The site considered here poses a problem of mixed chemistry. It lies on a group of strands and adjoining loops in the small component of a Sulfolobaceae phenol hydroxylase, where tyrosines and isoleucines sit among charged side chains. A binder has to cover the nonpolar surface without leaving the neighbouring charges short of water or a partner.

The target sequence is: MAEVIKSIMRKFPLGVAIVTTNWKGELVGMTVNTFNSLSLNPPLVSFFADRMKGNDIPYKESKYFVVNFTDNEELFNIFALKPVKERFREIKYKEGIGGCPILYDSYAYIEAKLYDTIDVGDHSIIVGEVIDGYQIRDNFTPLVYMNRKYYKLSSL

The starting design, a 68-residue helical minibinder, is: GFEREVRRLARQVRAVRTEAERQAAIADVFRVLSEIWYKEGDAPPEKAREYDREFRKALRLLHQLKAM

Predicted starting complex, target first:
Amino acid sequence: MAEVIKSIMRKFPLGVAIVTTNWKGELVGMTVNTFNSLSLNPPLVSFFADRMKGNDIPYKESKYFVVNFTDNEELFNIFALKPVKERFREIKYKEGIGGCPILYDSYAYIEAKLYDTIDVGDHSIIVGEVIDGYQIRDNFTPLVYMNRKYYKLSSL
Amino acid sequence: GFEREVRRLARQVRAVRTEAERQAAIADVFRVLSEIWYKEGDAPPEKAREYDREFRKALRLLHQLKAM
Repeated sequence: MAEVIKSIMRKFPLGVAIVTTNWKGELVGMTVNTFNSLSLNPPLVSFFADRMKGNDIPYKESKYFVVNFTDNEELFNIFALKPVKERFREIKYKEGIGGCPILYDSYAYIEAKLYDTIDVGDHSIIVGEVIDGYQIRDNFTPLVYMNRKYYKLSSL
Repeated sequence: GFEREVRRLARQVRAVRTEAERQAAIADVFRVLSEIWYKEGDAPPEKAREYDREFRKALRLLHQLKAM
């Protein structure tokens, strides 16, 4: 059944974001296609982190994280494919809440406080309470992830 | 720098009385936030921190306007 899920989900178009944190002084970030709004009152957001790779640990052990929204495909590839310790080497960022990186390439960001974590199967649901956020610009080209590629949106 | 511009925005926000004035102030604060953001991103670290302090002040003004 895992291969059936992978096959079907590969064709499901998903939004993409980059979640960043400061874990014991180390800057950590990863591209996720599981980011979603969860609640408005209280204001909650969530994403999933792979427990088998230990991707959940930095977010579970940090008080805060930032969600970065970008239309830069190269940035998504850096935070998905490059070694974790190399991801911030040539990336412009500033310090947000709790020292979490806010990426300057973002068109919007959310600063969140860790609210809850839930282990389910081989992943953890990481839940954050939104503390602050800002829409930096309205002029951006939304990207969708599908079939291991990024696509631009076109209205019908 | 942006200190004079952000102080001007703060005065403008304090003077808001109508919805039209509120929307005008929102637009002005948004424009200044954008200017600071792009200057900050290209600045050396010490200058970037100066810009970020003004960015945070302007962002608080935006939140204040949206809460009215």

Nothing here has been tested at the bench, and all structures and changes in binding come from a model.

At the start, the binder's second helix lays W37 against target K94, Y104, Y109 and I136, while E40 and D42 pair with target K94 and K92. The third helix brings D52, R56 and H63 to target K94, E111 and D132. Nonpolar residues from both helices gather around target Y134. Each mutant is built on, and compared with, the best design so far, called the template.

## Mutant 1: Y38F

The Y38F variant is predicted to bind about as tightly as the template. Y38, on the binder's second helix, only grazes target R137, and the phenylalanine makes no lasting contact. The hydroxyl appears to contribute little at this edge of the site. The template keeps Y38.

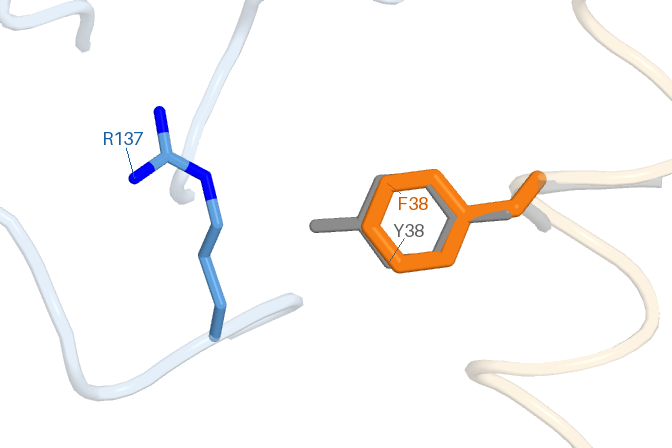
The Y38F edit near target R137, with the old side chain in gray, the new one in orange and target residues in blue. Each close-up shows one of several predicted models, with close polar atoms joined by dashes; some don't hold up in repeat predictions, and the text doesn't count them.

## Mutant 2: E40D and D42Q

The E40D, D42Q variant is expected to lose affinity. In the template, E40 forms a salt bridge with target K94 and both hydrogen-bonds to and rests against target Y104, while D42 pairs with target K92. The model cannot place the mutant reliably, so its contacts are unknown. Aspartate shortens the reach and glutamine removes a charge, and either could be responsible. Neither is kept.

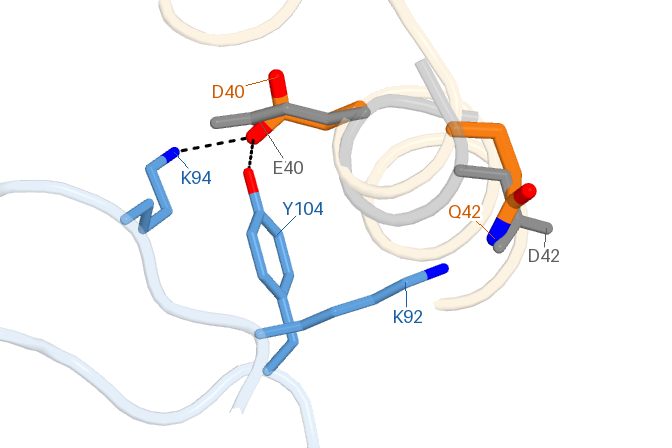
E40D and D42Q with target K92, K94 and Y104.

## Mutant 3: L33V and F55D

After L33V and F55D, modelled affinity is level with the template's. Both original residues lean on target Y134. V33 instead brushes target I136, and D55 forms a salt bridge with target K94. Binder F30 and L59 pick up target I136 and H63 reaches the backbone of target G133, but F30 and L62 leave Y134, and W37 loses its hydrogen bond to the target Y104 backbone. Gains and losses plausibly cancel, and the template stands.

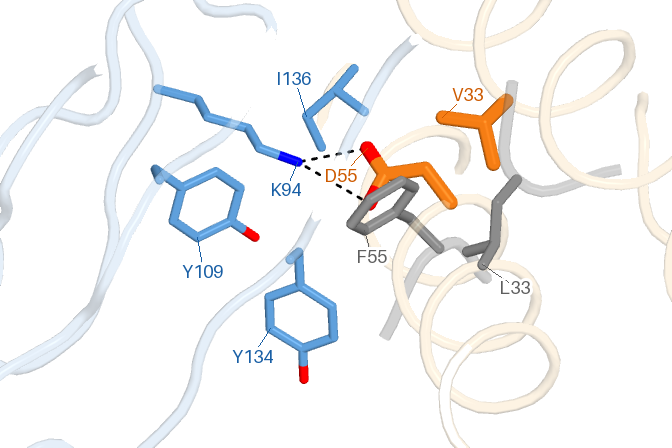
L33V and F55D with target K94, Y109, Y134 and I136.

## Mutant 4: E40L and H63N

What E40L and H63N do to predicted binding is reduce it sharply. Leucine cannot reproduce the polar bonds of E40 to target K94 and Y104. Asparagine is shorter than H63, which sits against target D132 and hydrogen-bonds to it. No trustworthy pose emerges, the loss cannot be divided between the edits, and both are dropped.

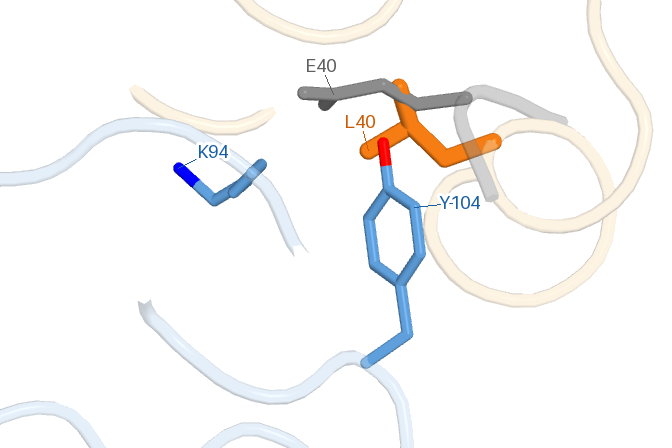
E40L with target K94 and Y104.

## Mutant 5: L33Y and H63N

Once L33Y and H63N are made, the computed interaction is severely undermined, again without a dependable pose. Tyrosine may be too bulky where L33 meets target Y134. H63N is common to this mutant and the previous one, which casts suspicion on losing the histidine's bond to target D132, but it is not isolated in either. The template is unchanged.

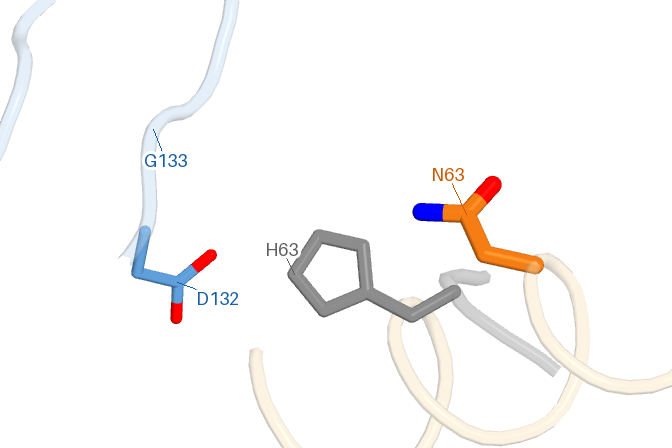
H63N with target D132 and G133, the variant laid onto the earlier design's pose.

## Mutant 6: F30I

The F30I variant is predicted to bind more tightly than the template. F30, on the second helix, lies against target Y134, whereas isoleucine only skims it. Elsewhere, binder D52 settles closer against target K94. Removing the ring may let the helices seat better, though the contacts do not clearly explain the gain. F30I enters the template.

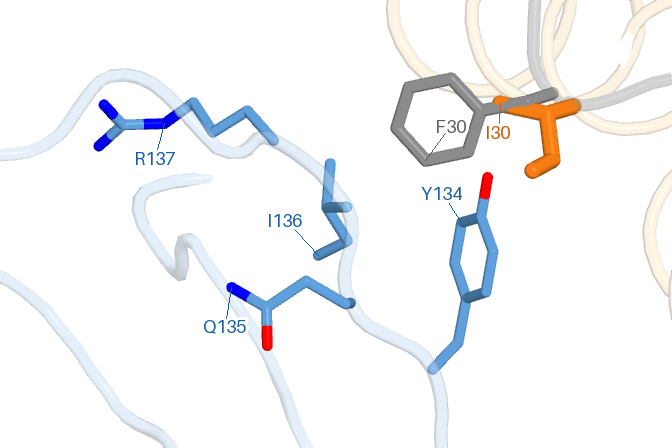
F30I with target Y134, Q135, I136 and R137.

## Mutant 7: G41P and K66R

The G41P, K66R variant is expected to gain affinity. G41, at the end of the second helix, hardly reaches target K92 and Y104, and the proline ring rests against both. Proline also restricts the backbone, which might steady the neighbouring E40 and D42. Binder position 66 has no persistent target contact as lysine or arginine. Proline is thus the likelier cause, although the edits are not separated. Both are carried forward.

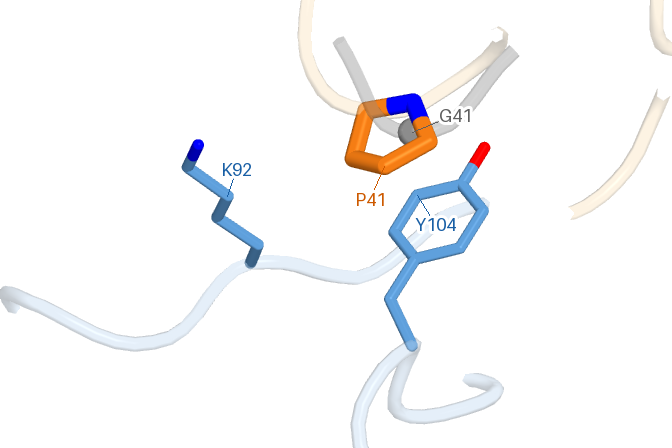
G41P with target K92 and Y104.

## Mutant 8: W37H and L59K

After W37H and L59K, the binder shows a large loss in predicted affinity. W37 spans target K94, I102, Y104, Y109 and I136. Histidine keeps the hydrogen bond to the Y104 backbone but covers only Y104 and I136. K59 retains the leucine's contact with target Y134 and adds a salt bridge to target E111, while binder S34 and R66 find the backbone of target I136 and G133. These new polar bonds seem not to repay the smaller ring, the charge placed in a nonpolar cluster, or both. Neither edit is kept.

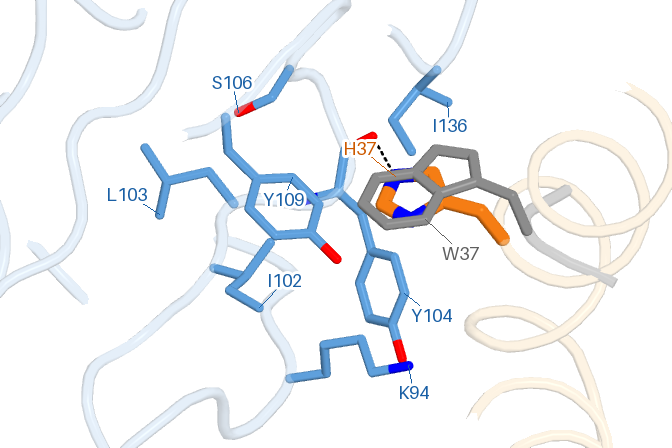
W37H with target K94, I102, Y104, Y109 and I136.

## Mutant 9: E40Q and R56V

The computed effect of E40Q and R56V is to weaken binding greatly. Q40 preserves the hydrogen bond and packing with target Y104 but has no charge to offer target K94. V56, on the third helix, gives up the arginine's salt bridge to target E111 and contacts nothing consistently. Binder W37 also slips off target I102. The lost ion pairs are the probable cause, in unknown shares, and the template stays.

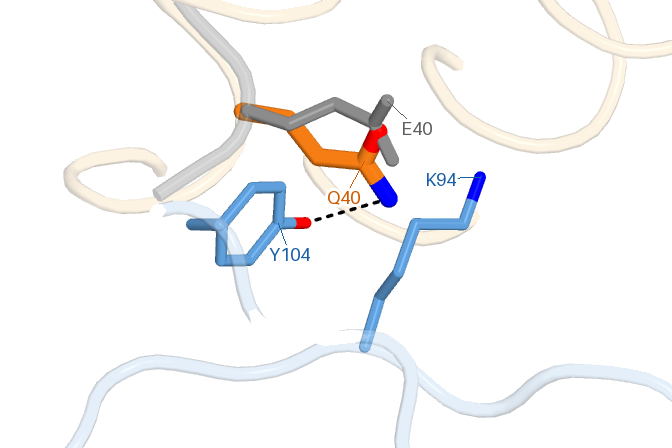
E40Q with target K94 and Y104.

## Mutant 10: I30K and E50R

Once I30K and E50R are made, the modelled interaction is strengthened. K30 grazes target Y134 much as isoleucine does, and binder position 50 stays clear of the target before and after. The contacts do not explain the result. Both edits make the binder more positive, so a longer-range electrostatic effect is possible. Both join the template.

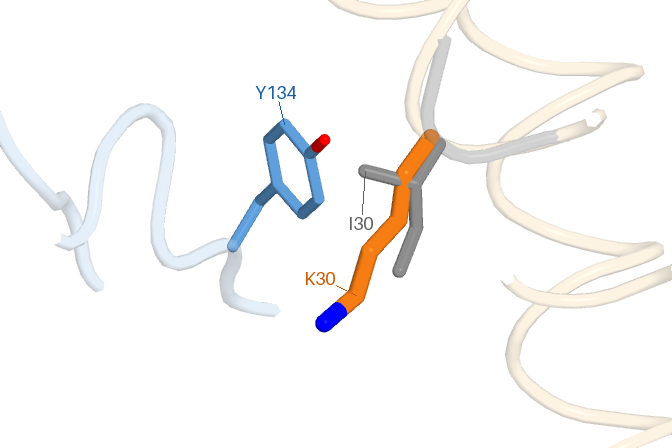
I30K with target Y134.

## Mutant 11: F55L

The F55L variant is predicted to bind about as well as the template. Firm contact with target Y134 gives way to light contact with target K94, Y109 and Y134. Binder L62 leaves Y134, but W37 reaches it, and K30 pairs with target D138. As in mutant 3, the interface seems able to rearrange around the missing ring. The template keeps F55.

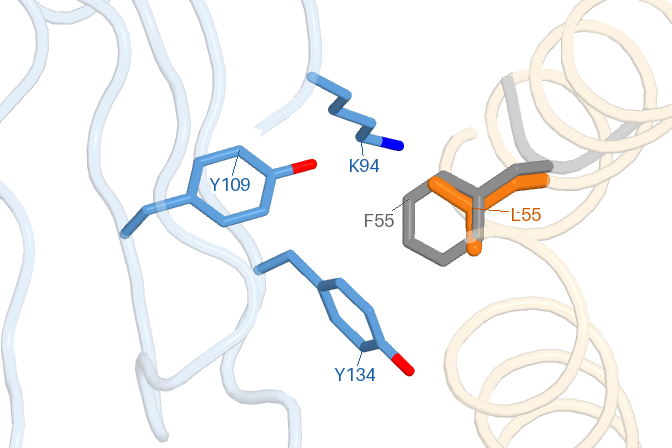
F55L with target K94, Y109 and Y134.

## Mutant 12: E40R and F55N

The E40R, F55N variant is expected to lose much of its affinity, and its position on the target is uncertain. Arginine puts a positive charge where E40 pairs with target K94, and asparagine removes the ring that meets target Y134. Since binder position 55 accepts aspartate and leucine in other mutants, the charge reversal is the stronger suspect. Both edits are discarded.

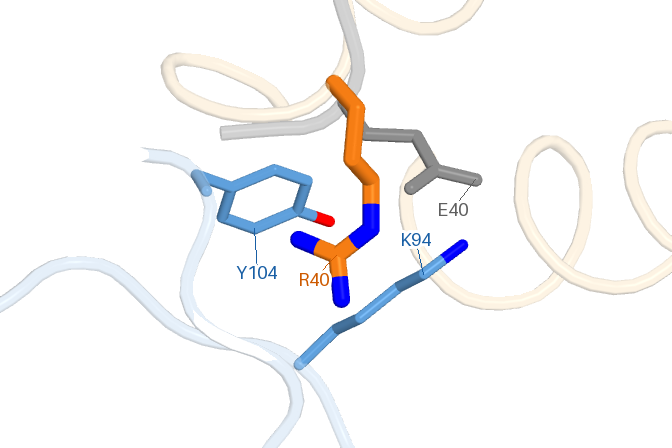
E40R with target K94 and Y104, the variant laid onto the earlier design's pose.

## Mutant 13: W37F

After W37F, predicted affinity falls below the template's. Phenylalanine still meets target K94, Y104 and I136, but it misses I102 and Y109 and has no ring NH to donate to the Y104 backbone. Binder Y38 gains contact with target I136 and a hydrogen bond to target R137, without making up the difference. Together with the histidine variant, this suggests the site wants the full breadth of the indole as well as its donor. W37 stays.

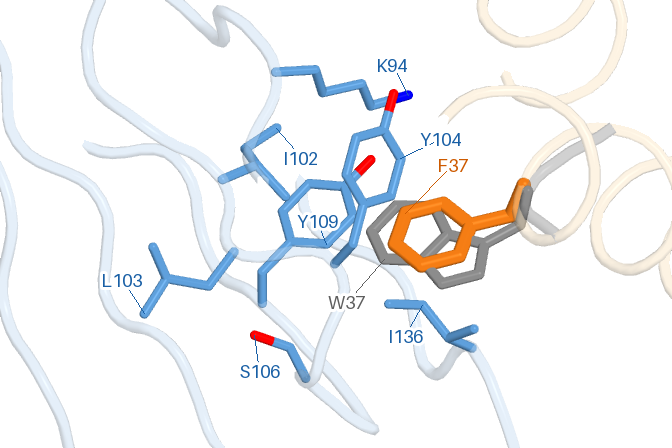
W37F with target K94, I102, Y104, Y109 and I136.

## Mutant 14: D52E and L62Q

What D52E and L62Q do to modelled binding is reduce it. E52 keeps the salt bridge with target K94 and lies more closely along it, while Q62 retains only a trace of the leucine's contact with target Y134. Binder K30 pairs with target D138, and W37 gains Y134 but loses its hydrogen bond to the target Y104 backbone. Either the longer acid or the polar residue in the nonpolar cluster could shift the fit. Neither is adopted.

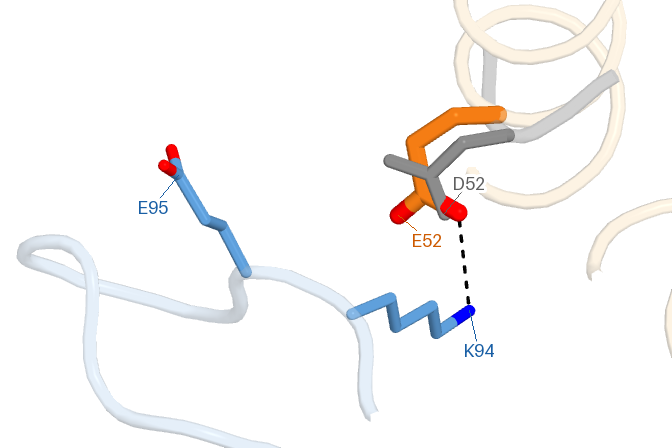
D52E with target K94 and E95.

## Mutant 15: E40F

Once E40F is made, the predicted interaction is badly undermined. The ring lies against target K94, but the salt bridge and the contacts with target Y104 are gone. Binder D42 also loses target K92, and the positive charge of binder R56 now sits near K94. This single edit isolates position 40 and agrees with the other replacements there: the site appears to need both the charge and the reach of glutamate. E40 stays.

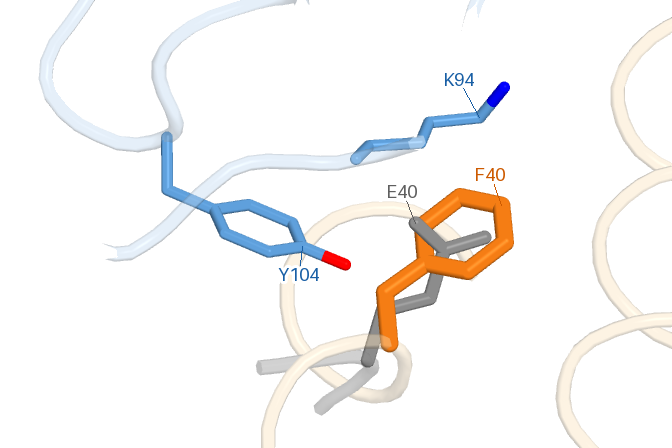
E40F with target K94 and Y104.

## Mutant 16: R56K and L59A

The R56K, L59A variant is predicted to bind far less tightly than the template. Lysine keeps the charge but does not hold the arginine's salt bridge to target E111, and alanine falls short of target Y134. A new hydrogen bond from binder Y38 to target R137 does not compensate. Both third-helix positions lose their hold together, so neither can be blamed alone, and the edits are dropped.

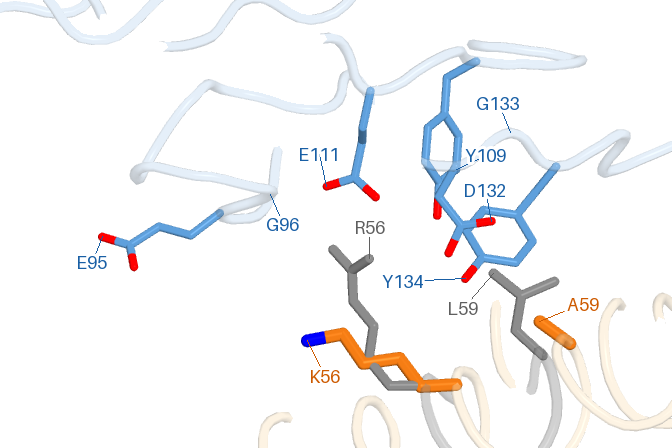
R56K and L59A with target Y109, E111, D132 and Y134.

## The overall best design

The best design is mutant 10, which differs from the start by F30K, G41P, E50R and K66R. It is predicted to bind far better than the starting design, with a confidently modelled interface.

Its sequence is: GFEREVRRLARQVRAVRTEAERQAAIADVKRVLSEIWYKEPDAPPEKARRYDREFRKALRLLHQLRAM

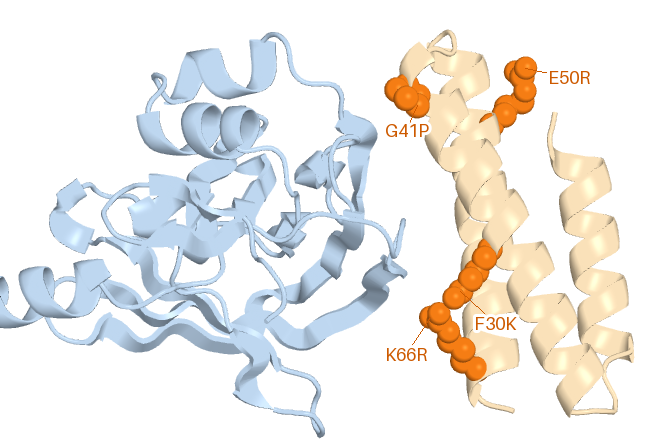
The whole final complex, with the target in pale blue, the binder in pale orange and the side chains that differ from the start as orange spheres.

## What this target wants

The predictions favor a binder anchored around target K94 and Y104, with the clearest evidence for binder W37 and E40. Tryptophan covers a broad patch while donating a hydrogen bond to the Y104 backbone, and glutamate serves K94 and Y104 at once. They also favor keeping the rest of the polar network: binder D42 to target K92, D52 to K94, R56 to E111 and H63 to D132. Those binder positions are changed only in combination, so their individual worth is less certain.

Around target Y134, the favored arrangement keeps leucines at binder positions 33, 59 and 62, with some latitude at 55. At the rim, isoleucine is preferred to phenylalanine at 30, and the best design has lysine there, proline at 41 and arginines at 50 and 66, all introduced in paired edits. The predictions argue against shrinking the ring at 37, against shortening, neutralizing or reversing the acid at 40, and against counting on new peripheral polar bonds to replace central contacts.